Student: An arginine sits in a target loop, with a nanobody's glutamate and tryptophan both against it. The target is a bacterial CoA-binding protein, possibly one domain of it, and the binder is a 112-residue nanobody.

Target sequence: MKMNPEAYGKIAVIGVSGDASKYGHRIFRELLNAGYPVNGVNPKGGFVLGRHIYKNLEDLEPRPDLVITVIPPEATEKIVEQCNKLGIKTIWMQPGSESPKAEKKALEYGIRAVTACFMVKEGLW

Starting binder: EVQLVESGGGLVQAGGSLRLSCVASGITVSVYEMAWYRQPPGNERDWVATIYRDSTYYADSVKGRFTVSRDNAKNTLYLQMNSLEPEDTATYYCWDNNSQIWGQGTLVTVSS

The predicted pose of the binder on its target:
């Protein structure tokens, strides 16, 4: 197994908080430690693990190539809409974040939706 | 092409001060999240300070002693280091989140 942290381009993790017990925090930490070019997004903003937490997906410059959601399913639907507006073509919905409505919208917009654990796929868990 | 060039390192006595500079080209320092890291001899690179727009953040080990700032007219990021301790000895690196580029580093040696 050989990791290539740059293979996915720039990554945005949606649902990163300062609470170290939350999956969004853990995913963000592991991706940072593994050298992935990752930013964290949370409407509350903040500062996590040496990094600024962006309040909005559109605040990322440049826009990410991959969005990973670690948020409730209903919130994932809104993220799919934002991905469409921003031209983001791939969304990974972590377990607990997947939504049939969001998956349907992603398909309609030509956005590739993956419902799997990114961390397992990358061999980080 | 993005370039980051650090300067201002050197040998300083404990308790002294230094100001590091990171001159950027190919990016605008006022827009992007940028940071200072340091790598002590024989150790891993550690986060020191981050700046994004008007927000600044510091590692606990430097809080109150170090200040990150920028001069938008000179497209330059600064790290003001006061009350230096031997434990601050390291190569200091400037990092830009947008480009994922590191500078070449500038060596700071703090003698006791």
């Amino acid at each position: 197994m050989k990791m290539n942290p740059e293979a996915y381009g720039k990554i945005a993790v949606i649902g990163v908080s300062g609470d170290a017990s939350k999956y969004g925090h853990r995913i963000f930490r592991e991706l940072l430690n593994a050298g992935y070019p990752v930013n964290g997004v949370n409407p509350k903003g903040g500062f996590v693990l040496g990094r600024h937490i962006y309040k909005n997906l559109e605040d990322l410059e440049p826009r990410p190539d991959l969005v990973i959601t670690v948020i409730p399913p209903e919130a994932t639907e809104k993220i799919v809409e934002q991905c469409n507006k921003l031209g983001i073509k791939t969304i990974w919905m972590q377990p607990g974040s997947e939504s049939p409505k969001a998956e349907k919208k992603a398909l309609e917009y030509g956005i590739r939706a993956v419902t799997a654990c990114f961390m397992v796929k990358e061999g980080l868990w | 092409e993005v370039q980051l060039v650090e300067s201002g390192g050197g040998l300083v006595q404990a308790g002294g001060s230094l100001r590091l500079s990171c001159v950027a080209s190919g990016i605008t320092v006022s827009v992007y999240e940028m940071a200072w890291y340091r790598q002590p001899p024989g150790n891993e690179r550690d986060w020191v300070a981050t700046i994004y727009r008007d927000s600044t953040y510091y590692a606990d080990s430097v809080k109150g002693r170090f200040t990150v700032s920028r001069d938008n007219a000179k497209n330059t990021l600064y790290l003001q280091m006061n009350s230096l301790e031997p434990e601050d000895t390291a190569t200091y690196y400037c990092w830009d989140n947008n480009s994922q580029i590191w500078g070449q580093g500038t060596l700071v040696t703090v003698s006791s």

How do they meet?

Tutor: That arginine is R51, numbering sequentially along each chain rather than by an antibody scheme. Its loop also presents F47, G50, H52 and Y54, and the site extends to target K10, P37, N39 and E61. All structures and outcomes here are computed predictions, untested by experiment. Each mutation is made on the template, the best design so far.

Student: Binder T50, in CDR2, hydrogen-bonds to the backbone of target G50. Does T50S improve binding?

Tutor: No, a large regression is predicted. The mutant has no reliable bound pose. Serine keeps the hydroxyl, so threonine's methyl group probably matters to the fit.

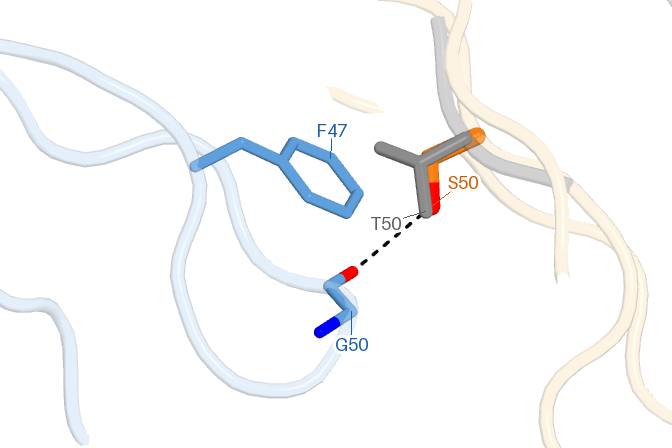
T50S near target F47 and G50, with the old side chain gray, the new one orange and target residues blue. In every panel, a dashed line is a polar contact in that particular model; only those that persist from model to model count as bonds in the text.

Student: Binder Y32, in CDR1, rests against target E61. Does Y32G make a better or a worse binder?

Tutor: A better one, as modelled, and it becomes the template. Glycine makes no steady target contact, so the contacts don't explain the gain; perhaps the loop settles more easily without the ring.

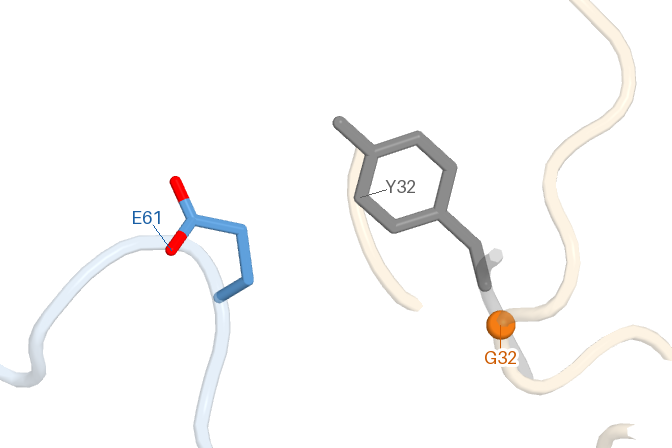
Y32G beside target E61.

Student: Binder Q100, in CDR3, lies against target P37. Is Q100E expected to keep, gain or lose binding?

Tutor: Likely to keep it, and the template retains Q100. Glutamate still meets P37 and adds a salt bridge to target K10, while binder N97 and N98 gain contacts. The cost of taking water away from the charges may offset their pairing.

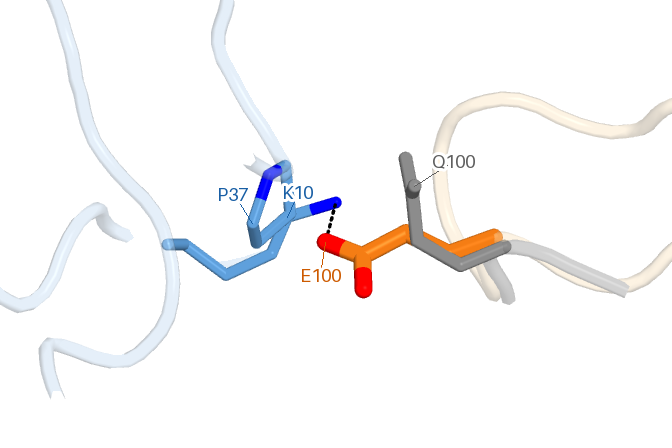
Q100E with target K10 and P37.

Student: Binder T28, in CDR1, has no steady target contact. Does T28D make the binder less effective?

Tutor: No, it is predicted to be about equally effective, and T28 stays. Aspartate finds no partner either, which probably explains the indifference, despite some added packing by binder Y57 and N98.

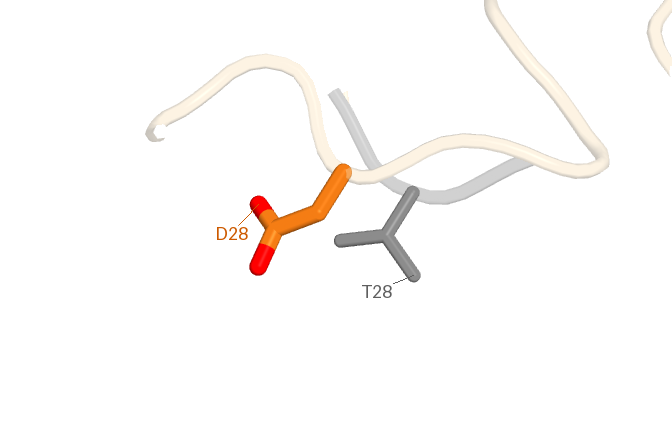
T28D, with no target residue close enough to draw.

Student: Binder Y52, in CDR2, sits against target H52 and Y54. Is Y52R an improvement?

Tutor: No, a predicted regression. Arginine only grazes H52, and the pose shifts. Binder Y37 gains contacts, but binder E33 loses its bonds to target R51 and Y54, and binder N97 its bond to R51. The ring seems to help align these neighbors.

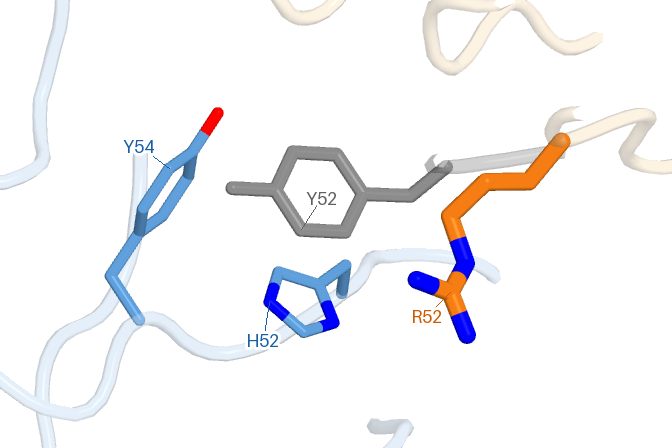
Y52R with target H52 and Y54.

Student: Binder N97, in CDR3, hydrogen-bonds to target N39 and R51. Is the binder better or worse with N97S?

Tutor: Far worse in the prediction, with no convincing placement on the target. Serine is probably too short to bridge the partners that the amide reaches.

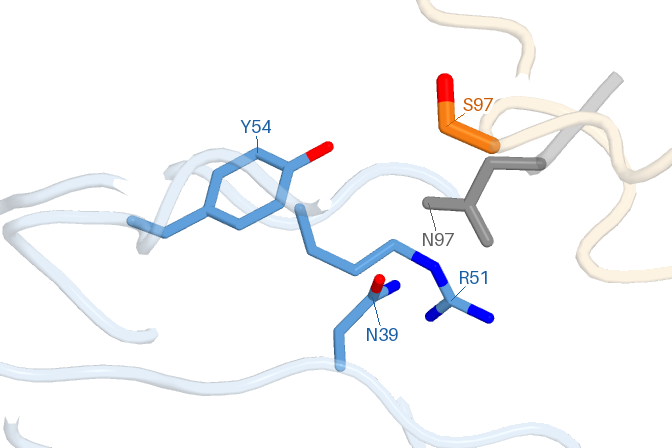
N97S with target N39, R51 and Y54.

Student: Binder E33, in CDR1, lies against target R51 and H52, forming a salt bridge with R51 and hydrogen bonds to Y54 and the H52 backbone. Should E33D keep, gain or lose binding?

Tutor: It is expected to lose a great deal. The pose shifts, and aspartate merely brushes Y54. The charge is unchanged, so reach appears crucial.

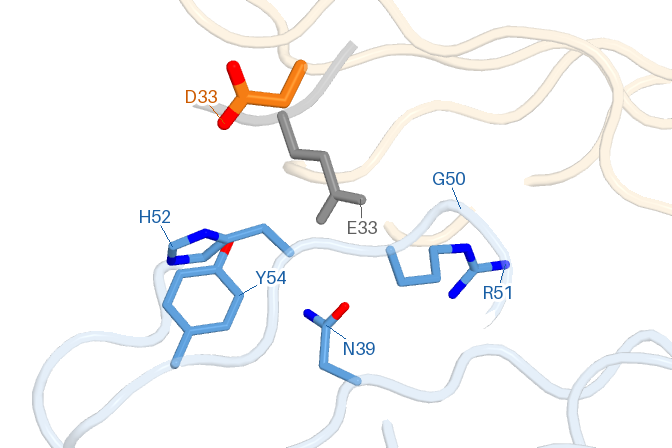
E33D among target R51, H52 and Y54.

Student: Binder Y57, in CDR2, leans on target F47. Does Y57F render the binder less effective?

Tutor: Yes, less effective, as modelled. Phenylalanine still meets F47, so packing doesn't explain it. A polar tip may be useful here: the hydroxyl bonds to target H52 in the starting design, though not in this template.

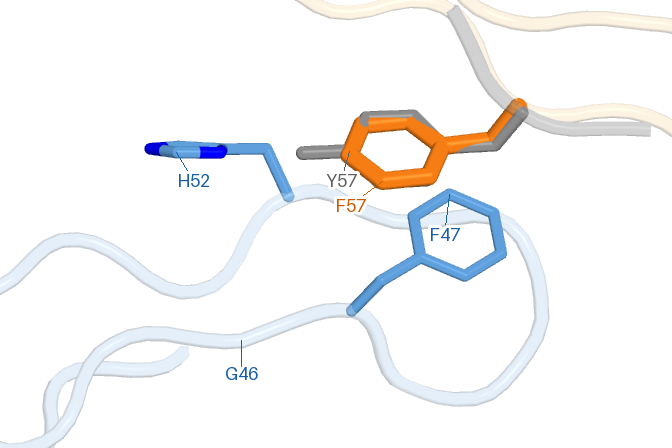
Y57F near target G46, F47 and H52.

Student: Binder N98, in CDR3, makes a backbone hydrogen bond to target K10. Does N98R improve binding?

Tutor: Yes, a large improvement is predicted, and the template becomes Y32G/N98R. Arginine makes the same backbone bond, so the contacts leave the gain unexplained. Attraction to the nearby acidic target E61 is one possibility.

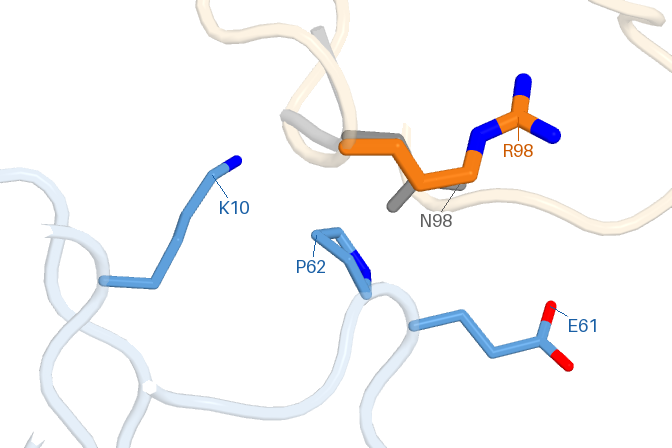
N98R with target K10, E61 and P62.

Student: Back to binder Y52, against target H52 and Y54. Does Y52F give a better or a worse binder?

Tutor: A worse one, by prediction. The ring keeps both contacts and binder T50 now touches target F47, but binder Y57 loses the hydrogen bond to H52 that it has in this template. The Y52 hydroxyl may help position the surrounding residues.

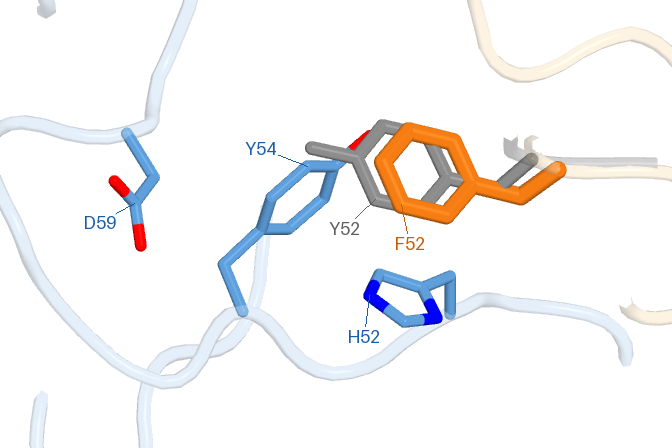
Y52F with target H52, Y54 and D59.

Student: Binder E33 pairs with target R51 and bonds to H52 and Y54. Would E33R keep, gain or lose binding?

Tutor: A heavy loss is expected, and no dependable pose emerges. A longer, positive side chain would presumably crowd the site and repel R51.

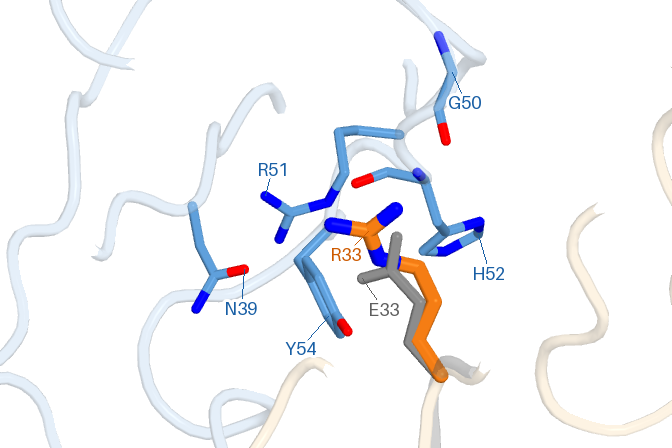
E33R laid onto the earlier design's pose, with target R51, H52 and Y54.

Student: Binder T50 still bonds to the backbone of target G50. Does T50V make the binder less effective?

Tutor: No, it is predicted to be more effective, and T50V joins the template. Valine gives up the hydrogen bond and nestles against target F47. Taken with serine's result, this suggests that a branched shape and nonpolar contact matter more than the hydroxyl.

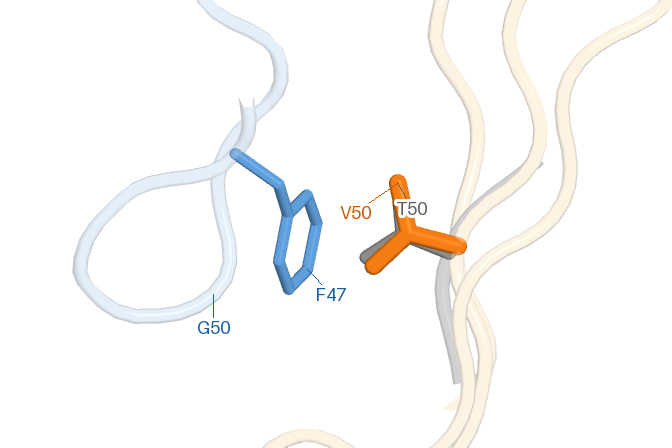
T50V beside target F47 and G50.

Student: Binder Y57 touches target F47 and hydrogen-bonds to H52. Is Y57D an improvement?

Tutor: No, predicted binding is neither better nor worse, so Y57 stays. Aspartate touches F47 without the H52 bond. Binder W47 moves its contact from target F47 to L49, while binder V50 meets G50 and binder S55 meets F47. This repacking may compensate for the missing ring.

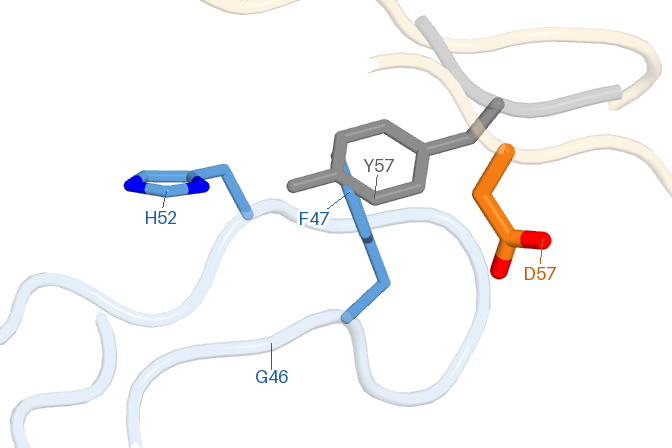
Y57D near target G46, F47 and H52.

Student: And Y57V, replacing that same partner of target F47 and H52: better or worse?

Tutor: Worse, as computed. Valine keeps the F47 contact, with neither the hydrogen bond nor the repacking. Both nonpolar replacements fall behind while aspartate holds level, suggesting that this position prefers some polarity.

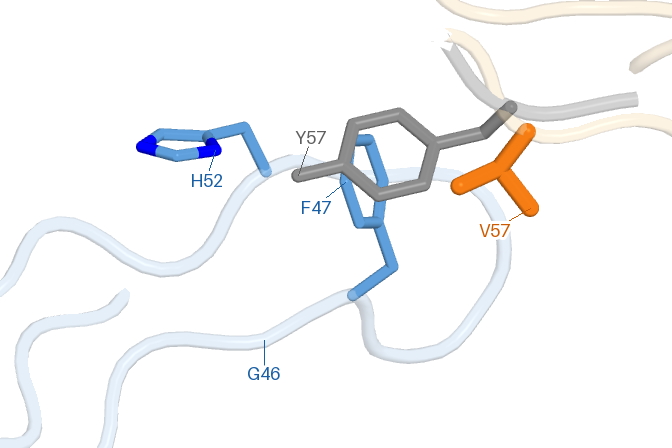
Y57V near target G46, F47 and H52.

Student: Binder E33 retains its bonds to target R51, H52 and Y54. Is E33Y expected to keep, gain or lose binding?

Tutor: Likely to lose it, by a wide margin. The mutant finds no clear pose, probably because a bulky neutral ring cannot replace a carboxylate among these polar partners.

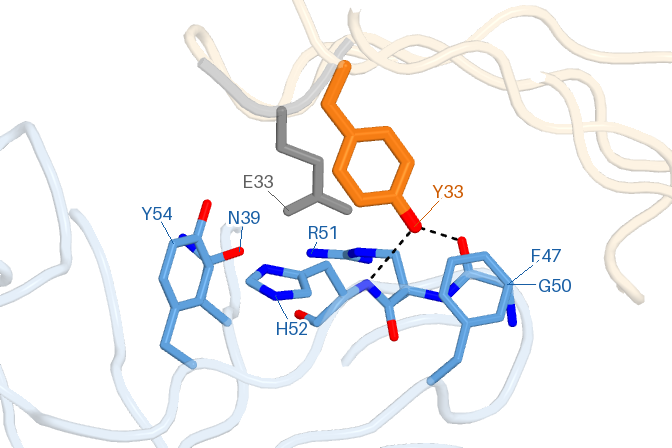
E33Y among target F47, R51, H52 and Y54.

Student: In the current template, binder R98 only skims target K10, E61 and P62. Does R98F leave the binder less effective?

Tutor: Yes, less effective in the prediction. Yet phenylalanine lies against E61 and P62 and makes the backbone bond to K10. Closer contact doesn't account for the result, which fits the idea that arginine helps through its charge.

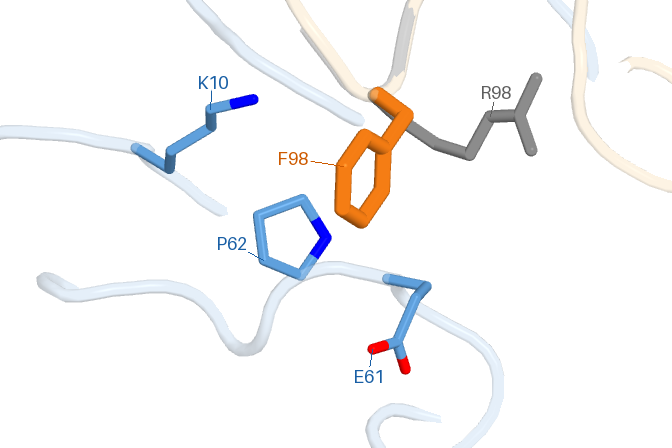
R98F with target K10, E61 and P62.

Student: Does E33D improve binding on this newer template, where binder E33 still links target R51, H52 and Y54?

Tutor: No, again a large predicted regression. Aspartate keeps only the Y54 hydrogen bond, and binder Y57 loses its bond to H52. Gains elsewhere apparently cannot make up for the shorter reach.

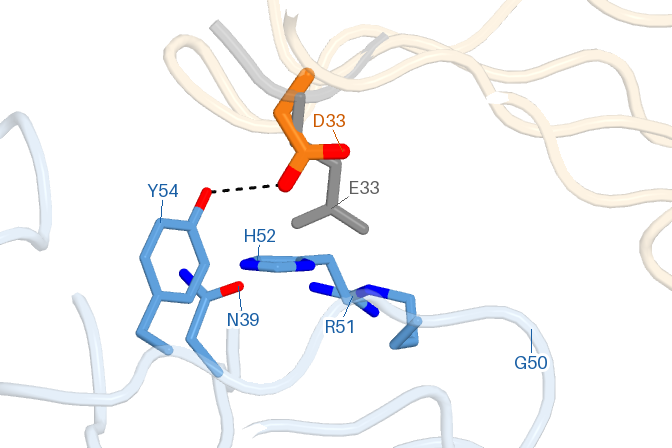
E33D with target N39, G50, R51, H52 and Y54.

Student: Does E33W, replacing that same partner of target R51, H52 and Y54, make a better or a worse binder?

Tutor: A far worse one, as modelled, with no trustworthy pose. The indole lacks the negative charge and is probably too large for the space.

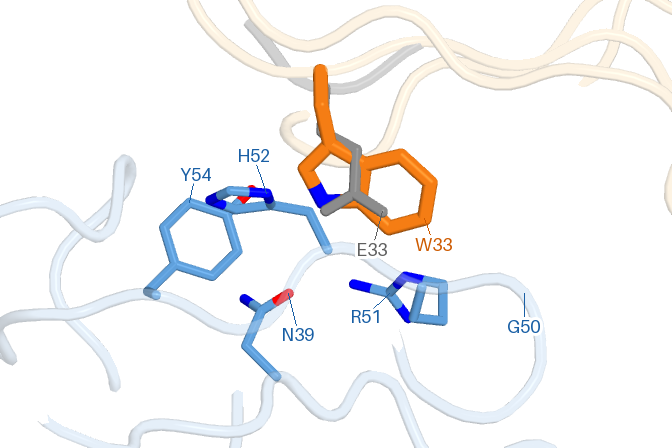
E33W laid onto the earlier design's pose, with target R51, H52 and Y54.

Student: Binder Y52 rests on target H52 and Y54. Should Y52I keep, gain or lose binding?

Tutor: A severe loss is expected, and the binder's placement becomes uncertain. Isoleucine is hydrophobic, but its branched shape probably cannot stand in for a flat ring against two aromatic residues.

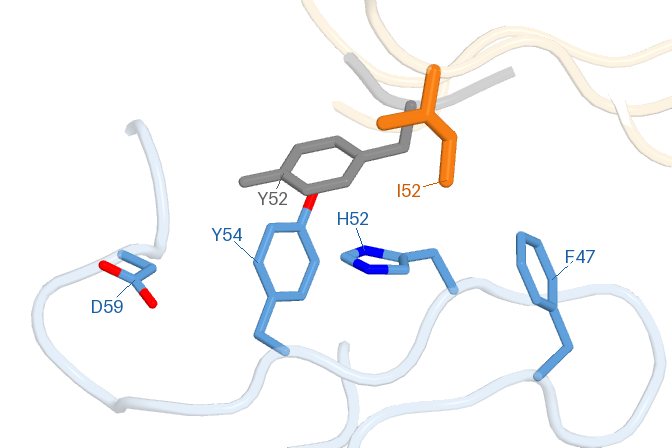
Y52I with target F47, H52, Y54 and D59.

Student: Which design comes out best overall?

Tutor: Y32G/T50V/N98R, which has a confidently modelled interface and is predicted to be far better than the start.

Its sequence is: EVQLVESGGGLVQAGGSLRLSCVASGITVSVGEMAWYRQPPGNERDWVAVIYRDSTYYADSVKGRFTVSRDNAKNTLYLQMNSLEPEDTATYYCWDNRSQIWGQGTLVTVSS

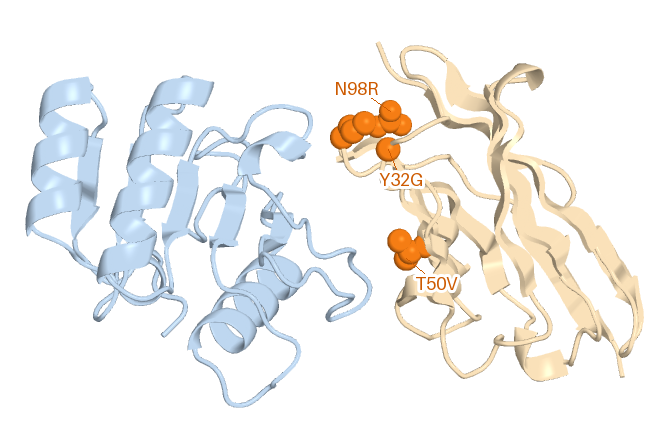
The final complex, with the target pale blue, the binder pale orange and side chains that differ from the start as orange spheres.

Student: What does this target want from a binder?

Tutor: The predictions favor a precise polar center around target R51. Binder E33 supplies both the charge and the length to link R51, H52 and Y54, while the amide of binder N97 bonds to N39, R51 and, in the final design, Y54. Binder W95 lies against R51 and framework W47 against target F47 and G50, though neither tryptophan is probed by mutation.

Around that center, they favor tyrosine at binder position 52, a small branched nonpolar residue at 50 facing target F47, and a side chain with a polar end at 57. Glycine at 32 and arginine at 98 are favored despite little direct contact, while the acidic mutations at 28 and 100 make little difference. They argue against shortening, enlarging or reversing the charge of binder E33, replacing Y52, putting serine at 50 or 97, or using a purely nonpolar side chain at 57 or 98.